Student: What are the two sequences?

Tutor: The target is a DUF982 domain-containing protein from the Brucella/Ochrobactrum group, possibly just one domain of it: MPFFNEASRIYIPAEVDFLRSCFTNAAVLLEESDHNYSGSELASCILMLYEHGLRERSRLTELAARLAHQRYTIRHDLRAMQTNSDIPEGTNNPVVG

The starting design is a 63-residue minibinder: MSEIEKAFRRIVIIYEIVKDFDDKKEILEELKFYLELMEKAGLEGSPVYKLNKKKIKKELKNN

This is the structural model for those sequences.
């Protein structure tokens, strides 16, 4: 019994408005926390979570923001490794605080 | 629904979510790509194409 019923679904205006609201709220969360993200990836995360059955605005918003930031960070970490960044990979970052 | 139709539908929904933000250039390029792919594949009878074609062609013309 599939919980994901999105395969043939046609969006309706109310659903788009809901998803757009989640996107706006998630973008605010990311910007207020100074977390990098791609708007395109954030929207993709929102849509993916919605397709998996998540309908609660606050939960969808928070998870999408976290996923979008994680994907951004992972992508930039992989790019830095592949381009052989000039920044040393040392663990010599002493935190005095 | 075919894989082409699913991909087009997904990119349309993503566009609707982000259309008021500046970061949409890649989405518009994918919209154009999949709209044209739908047409080349003979999928113009698809509901997702019919519902979205006019709006998307107008948006692509403006960009």
């Amino acid at each position: 019994m599939p919980f994901f019923n999105e395969a043939s679904r046609i969006y309706i205006p109310a659903e788009v408005d809901f998803l757009r609201s989640c996107f706006t709220n998630a973008a605010v969360l990311l910007e207020e926390s100074d977390h990098n993200y791609s708007g395109s990836e954030l929207a993709s995360c929102i849509l993916m979570l919605y397709e998996h059955g998540l309908r609660e605005r606050s939960r969808l918003t928070e998870l999408a923001a976290r996923l979008a930031h994680q994907r951004y960070t992972i992508r930039h970490d992989l790019r830095a490794m592949q381009t052989n960044s000039d920044i040393p990979e040392g663990t010599n970052n002493p935190v005095v605080g | 629904m075919s894989e082409i139709e699913k991909a087009f539908r997904r990119i349309v929904i993503i566009y609707e979510i982000v259309k008021d933000f500046d970061d949409k250039k890649e989405i518009l390029e994918e919209l154009k790509f999949y709209l044209e792919l739908m047409e080349k594949a003979g999928l113009e009878g698809s509901p997702v194409y019919k519902l979205n074609k006019k709006k998307i062609k107008k948006e692509l013309k403006n960009n």

Student: And the site?

Tutor: It is mostly helical. The target offers nonpolar Ala7, Ile10, Val16, Leu19, Phe23, Ala43, Ile46, Leu47 and Met48, small Gly39, polar Ser8, Thr24, Ser40 and Ser44, and charged Arg20 and Glu51, plus Ser38 in a loop. Every structure and binding outcome here comes from computation, not experiment. The starting design, our first running best, has no reliably predicted placement on the target.

Student: Is p.Val12Ile, in the binder's first helix, predicted to be favourable or unfavourable for binding?

Tutor: Neither; it looks neutral. The swap lengthens a branched nonpolar side chain by one carbon, and the binder's position remains uncertain, so there are no trustworthy contacts to compare. Val12 stays.

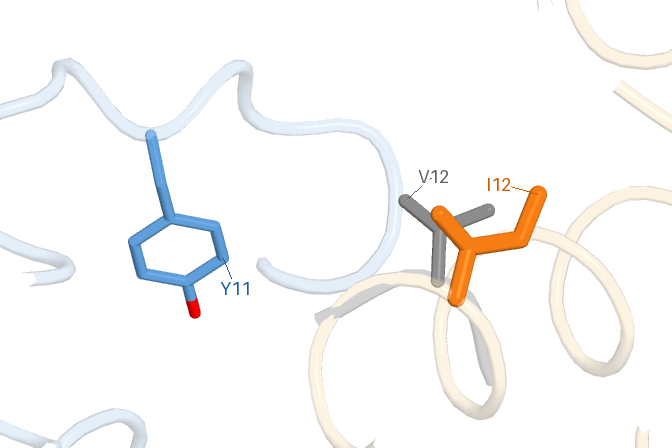
The p.Val12Ile swap near target Tyr11, with the old side chain in gray, the new one in orange and target residues in blue. Here and below, any dashes link polar atoms that lie close in one sampled model; only those that persist from model to model count as bonds in the text.

Student: Suppose I say that p.Ile14Lys, in the same helix, would impair recognition of the target. True?

Tutor: Not true; predicted recognition improves greatly. With Ile14 there was no dependable placement. Lys14 hydrogen-bonds to target Ser40 and Ser44 and lies against Ser40, Ala43 and Leu47. Lysine has a hydrocarbon stem ending in an amino group, which probably suits a patch that mixes nonpolar surface with hydroxyls. This mutant becomes the running best.

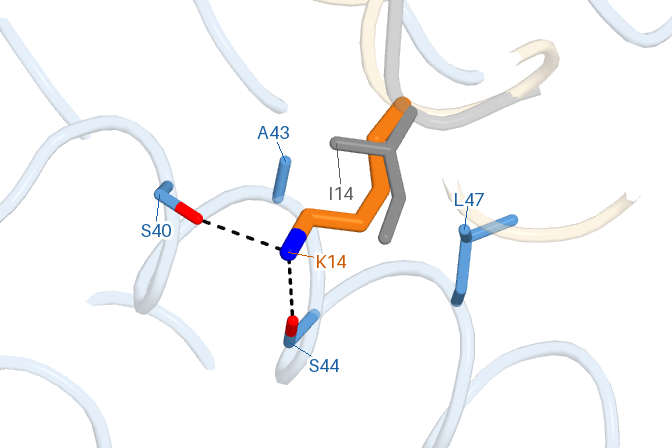
The p.Ile14Lys swap with target Ser40, Ala43, Ser44 and Leu47.

Student: True or false: p.Lys19Ile, in the loop after that helix, would boost the binder's predicted affinity.

Tutor: False; computed affinity drops sharply. Lys19 only grazed target Arg20, and Ile19 grazes Arg20, Phe23 and Thr24. The binder shifts: its Ile17 trades target Phe23 for Arg20 and Ala43, and its Asp23 reaches target Gly39. But binder Glu16 loses a salt bridge to target Arg20, and binder Lys14 no longer rests on target Ser40. Those losses may outweigh the gains. Lys19 is retained.

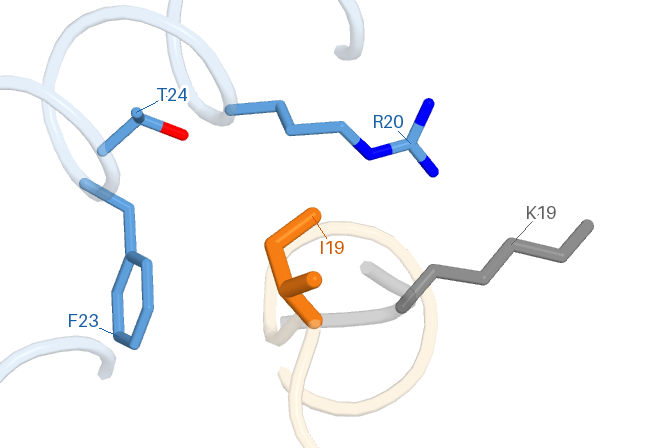
The p.Lys19Ile swap with target Arg20, Phe23 and Thr24.

Student: Is modelled binding preserved, improved or reduced following p.Arg9Asp, in the first helix?

Tutor: Reduced, and by a lot. Binder Arg9 hydrogen-bonded to the backbone of the target's own Arg9 and leaned on that residue and Ile10. Asp9 keeps a bond to that backbone and adds one to target Ser8, but loses the close packing, perhaps because it is so short. The binder also moves, separating its Phe21 from target Tyr37. The swap is dropped.

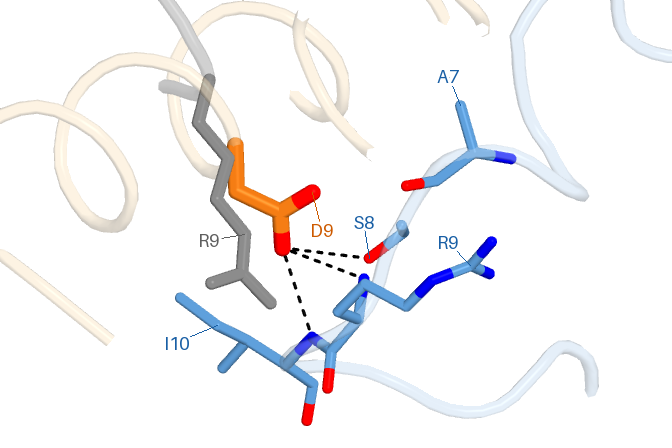
The p.Arg9Asp swap with target Ala7, Ser8, Arg9 and Ile10.

Student: True or false: with p.Arg9Trp, the binder is predicted to bind less well than the running best.

Tutor: True, far less well. Trp9 sits against target Ile10 and Tyr11, but gives up arginine's backbone hydrogen bond. As the binder repositions, its Lys14, Ile17 and Phe21 lose packing with target Ser40, Leu47 and Phe23 respectively, though Lys14 and Ile17 find other contacts. The large ring apparently cannot make up for that rearrangement, and the running best stands.

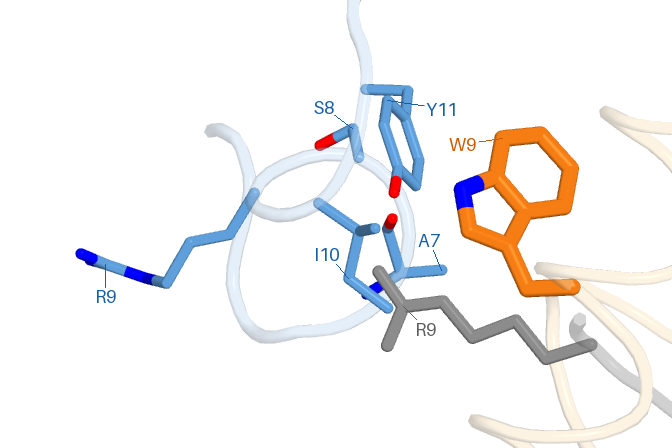
The p.Arg9Trp swap with target Ala7, Ser8, Arg9, Ile10 and Tyr11.

Student: Should p.Val18Ala, in the loop, be considered a predicted gain-of-binding variant?

Tutor: Yes, it gains binding in the model. Ala18 touches target Phe23, just as Val18 did. Elsewhere, binder Phe21 gains contact with target Gly39, while binder Lys14 loses target Leu47. A smaller side chain may let the loop settle more comfortably, although the contacts don't establish that. The running best now carries Lys14 and Ala18.

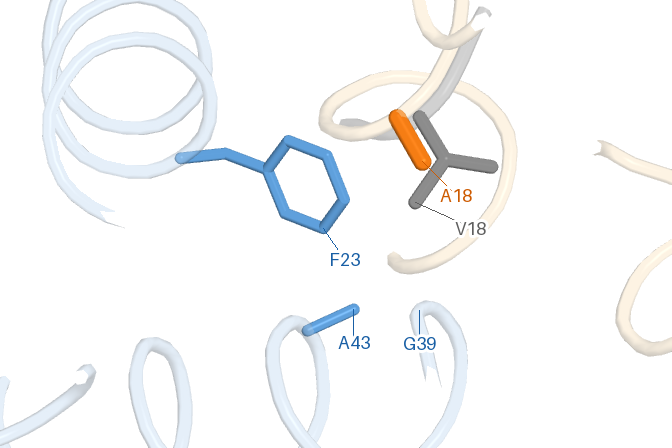
The p.Val18Ala swap with target Phe23, Gly39 and Ala43.

Student: On this new background, does p.Arg9Asp look favourable or unfavourable?

Tutor: Strongly unfavourable for predicted binding. Here binder Arg9 only brushes target Ser8, Arg9 and Ile10, and Asp9 brushes just Arg9. Binder Lys19 also ends up near target Arg20, positive beside positive. That repulsion might contribute, but such faint contacts at position 9 hardly explain so large a loss. Arg9 remains.

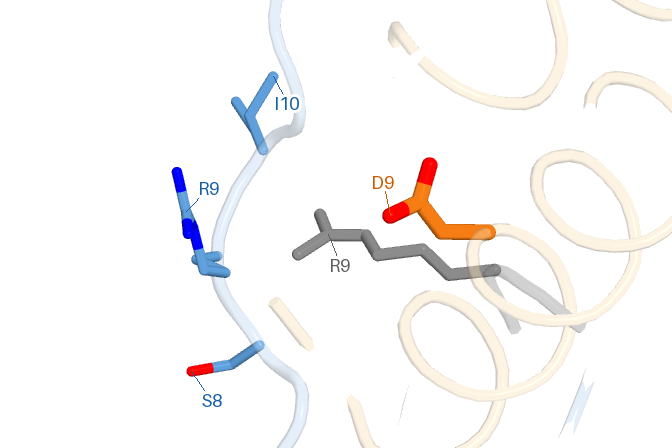
The p.Arg9Asp swap on the Ala18 background, with target Ser8, Arg9 and Ile10.

Student: My next statement is that p.Ile27Val, in the second helix, would impair recognition. True?

Tutor: True, modelled recognition is badly impaired. Both Ile27 and Val27 rest against target Ser40, and binder Lys19 again approaches target Arg20. Losing one carbon could loosen the fit or the binder's own core, but the contacts leave the cause open. Ile27 is kept.

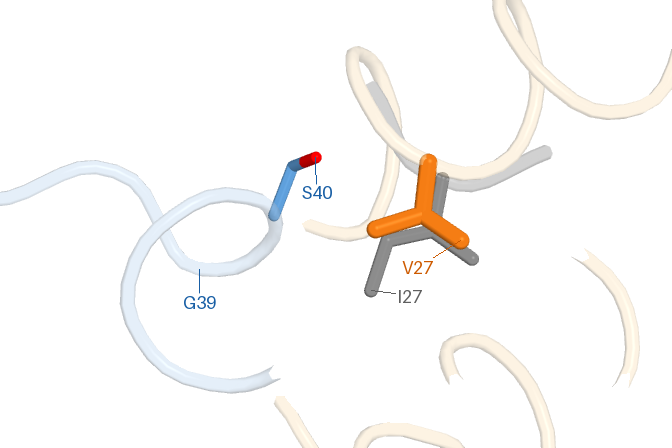
The p.Ile27Val swap with target Gly39 and Ser40.

Student: True or false: p.Arg9Phe would raise the expected affinity.

Tutor: False; expected affinity falls steeply. Phe9 replaces arginine's light touches with packing against target Ala7, and the like charges of binder Lys19 and target Arg20 draw close once more. Acidic and aromatic replacements have both fared poorly, so arginine's charge or flexibility may matter more than its contacts suggest. It stays.

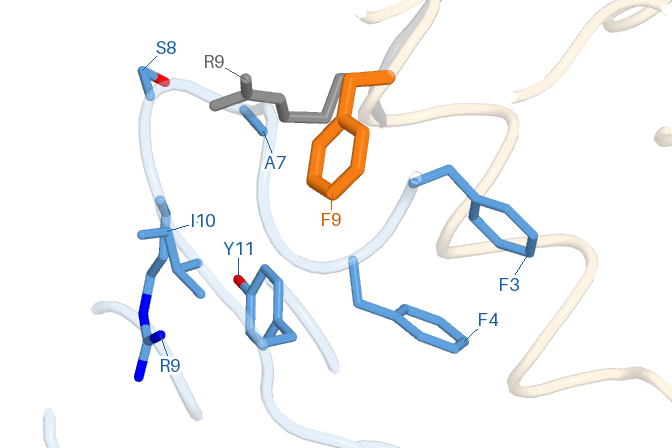
The p.Arg9Phe swap with target Phe3, Phe4, Ala7, Ser8, Arg9, Ile10 and Tyr11.

Student: Following p.Lys14Leu, is predicted binding preserved, improved or reduced?

Tutor: Greatly reduced. Leu14 fits against target Ala43, Ser44 and Leu47, but has no polar tip to continue lysine's hydrogen bonds to target Ser40 and Ser44. Binder Glu30 also loses its bond to target Ser40, which suggests that Lys14 supports a small polar network. The swap is not carried forward.

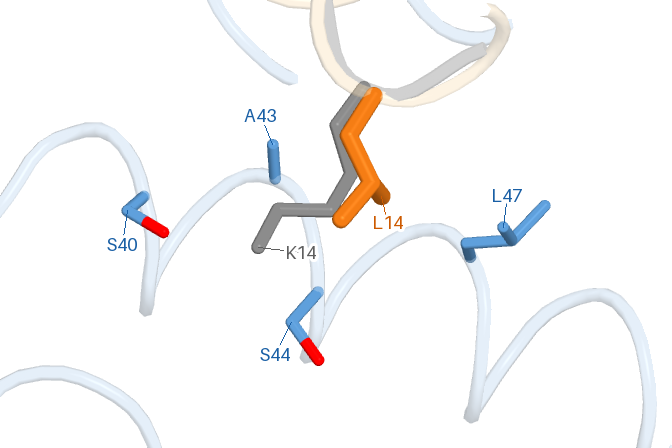
The p.Lys14Leu swap with target Ser40, Ala43, Ser44 and Leu47.

Student: True or false: with p.Lys14Ile, restoring the starting residue, modelled binding falls short of the running best.

Tutor: True, far short. Ile14 contacts target Ala43 and Ser44, but the serine hydrogen bonds from Lys14 disappear, along with the one from binder Glu30 to target Ser40. With either branching pattern, nonpolar contact seems a poor substitute for pairing those hydroxyls. Lys14 stays.

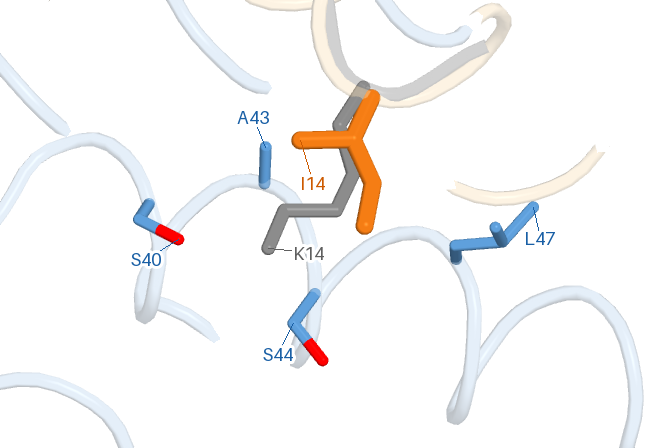
The p.Lys14Ile swap with target Ser40, Ala43, Ser44 and Leu47.

Student: Does p.Arg10Lys + p.Lys14Met + p.Phe21Trp, spanning both helices, count as a predicted gain of binding?

Tutor: No, it loses a great deal of predicted binding. Lys10 keeps Arg10's contact with target Leu47 but not its salt bridge to target Glu51. Met14 covers target Ser40, Ala43, Ser44 and Leu47 without lysine's hydrogen bonds. Trp21 keeps target Phe23 but exchanges Tyr37 and Gly39 for Ala27, and the binder moves. The lost polar pairings are plausible causes, though no swap can be singled out. None is kept.

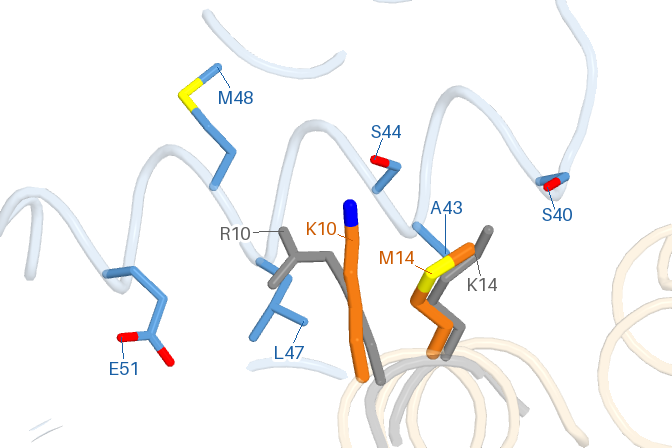
The p.Lys14Met and p.Arg10Lys swaps with target Ser40, Ala43, Ser44, Leu47, Met48 and Glu51.

Student: Is p.Phe21Pro, at the start of the second helix, favourable or unfavourable in the predictions?

Tutor: Very unfavourable. Phe21 lay against target Phe23, Tyr37 and Gly39; with Pro21, the binder can no longer be placed with confidence. Proline removes the aromatic ring and restricts the backbone, and either change could be responsible. Phe21 is retained.

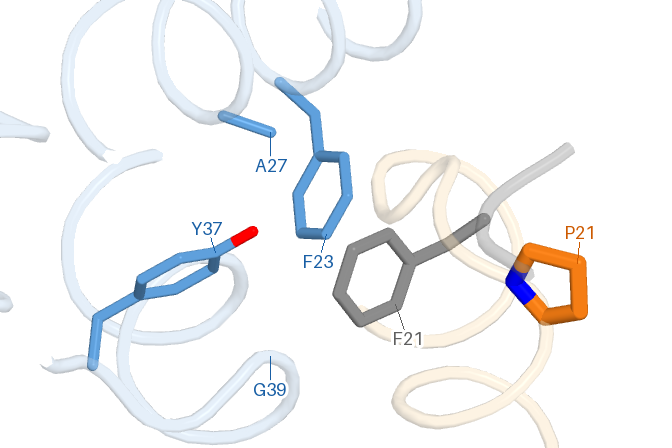
The p.Phe21Pro mutant laid onto the earlier design's pose, with target Phe23, Ala27, Tyr37 and Gly39.

Student: Would it be true that p.Ile13Phe + p.Asp20Glu + p.Glu30Asp impairs recognition?

Tutor: True, predicted recognition is impaired. In the first helix, Phe13 keeps Ile13's contacts with target Tyr11 and Leu47 and adds Val16 and Leu19. In the loop, Glu20 skims target Arg20 as Asp20 did. In the second helix, the shorter Asp30 loses Glu30's hydrogen bond to target Ser40. That loss may offset the extra packing, but the effects can't be separated. All are discarded.

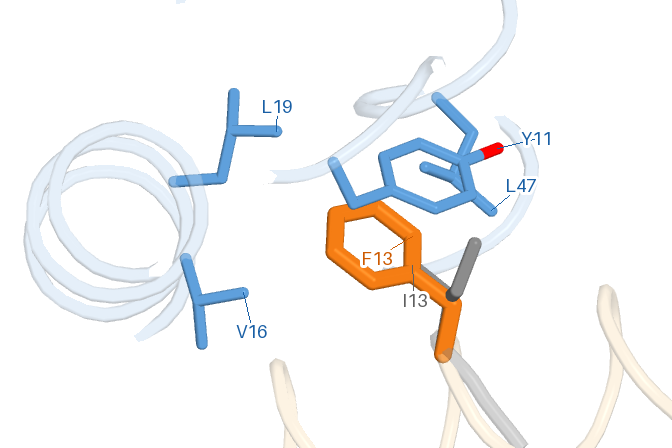
The p.Ile13Phe swap with target Tyr11, Val16, Leu19 and Leu47.

Student: True or false: p.Lys6Leu + p.Arg10Asn + p.Glu30Gln would boost computed affinity.

Tutor: False; computed affinity goes far down. In the first helix, Lys6 had no lasting target contact, and Leu6 just reaches target Ala7. Asn10, short and neutral, only brushes target Leu47 and loses Arg10's salt bridge to target Glu51. Gln30 still hydrogen-bonds to target Ser40. Position 10 is the likeliest suspect, though it never changes alone. The running best is unchanged.

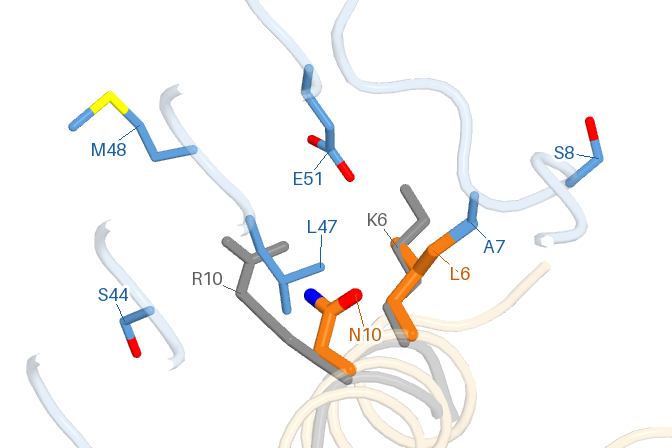
The p.Arg10Asn and p.Lys6Leu swaps with target Ala7, Ser8, Ser44, Leu47, Met48 and Glu51.

Student: Is predicted binding preserved, improved or reduced after p.Lys6Arg + p.Lys19Thr + p.Asp23Ser?

Tutor: Improved. Arg6, like Lys6, makes no lasting contact. Lys19 lay against target Arg20; Thr19 does so without a positive charge, adds target Phe23 and hydrogen-bonds to target Thr24, which the earlier isoleucine could not do. In the second helix, Ser23 meets target Phe23 and Gly39, whereas Asp23 had no steady partner. The binder shifts, its Glu26 bonding to the backbone of target Gly39 while its Phe21 leaves target Phe23, Tyr37 and Gly39. The credit belongs to the swaps jointly, and all are kept.

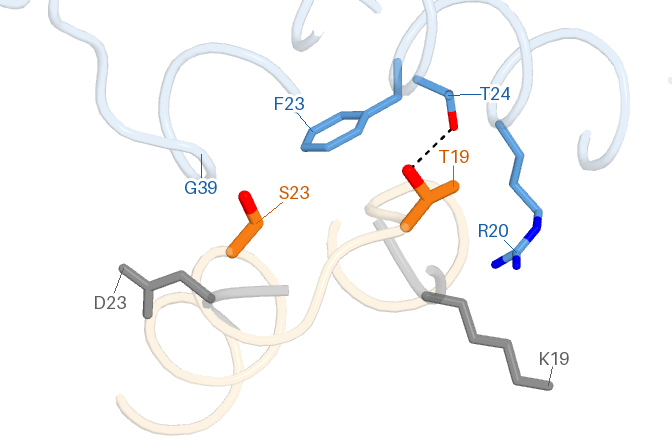
The p.Lys19Thr and p.Asp23Ser swaps with target Arg20, Phe23, Thr24 and Gly39.

Student: Which design is best overall?

Tutor: That last mutant, which differs from the start by p.Lys6Arg + p.Ile14Lys + p.Val18Ala + p.Lys19Thr + p.Asp23Ser. It is predicted to bind far better, with a confidently modelled interface. Its sequence is: MSEIERAFRRIVIKYEIATDFDSKKEILEELKFYLELMEKAGLEGSPVYKLNKKKIKKELKNN

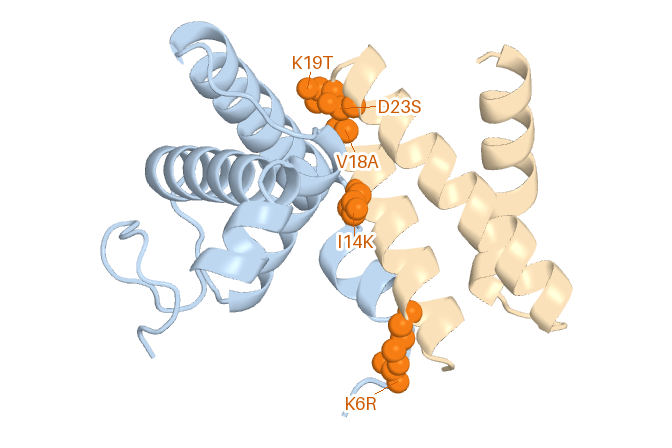
The whole final complex, with the target in pale blue, the binder in pale orange and side chains that differ from the start as orange spheres.

Student: So what does this target want from a binder?

Tutor: The predictions favor polar partners around its serines, with nonpolar packing alongside. Binder Lys14 has the clearest support, reaching target Ser40 and Ser44. Binder Glu30 also bonds to target Ser40, and binder Glu26 to target Ser38 and the neighbouring backbone. Binder Arg10 pairs with target Glu51, while binder Ile13 and Ile17 cover the nonpolar patch around target Leu47. Near target Phe23, small residues are favored: binder Ala18 and, on joint evidence, Thr19 and Ser23.

The predictions also favor keeping binder Arg9 and Ile27, for less obvious reasons. They argue against nonpolar residues at binder position 14, isoleucine at 19, proline at 21, acidic or aromatic residues at 9 and, tentatively, shortening 10 or 30. Positive charge near target Arg20 deserves caution, although the best design still has its Lys24 there.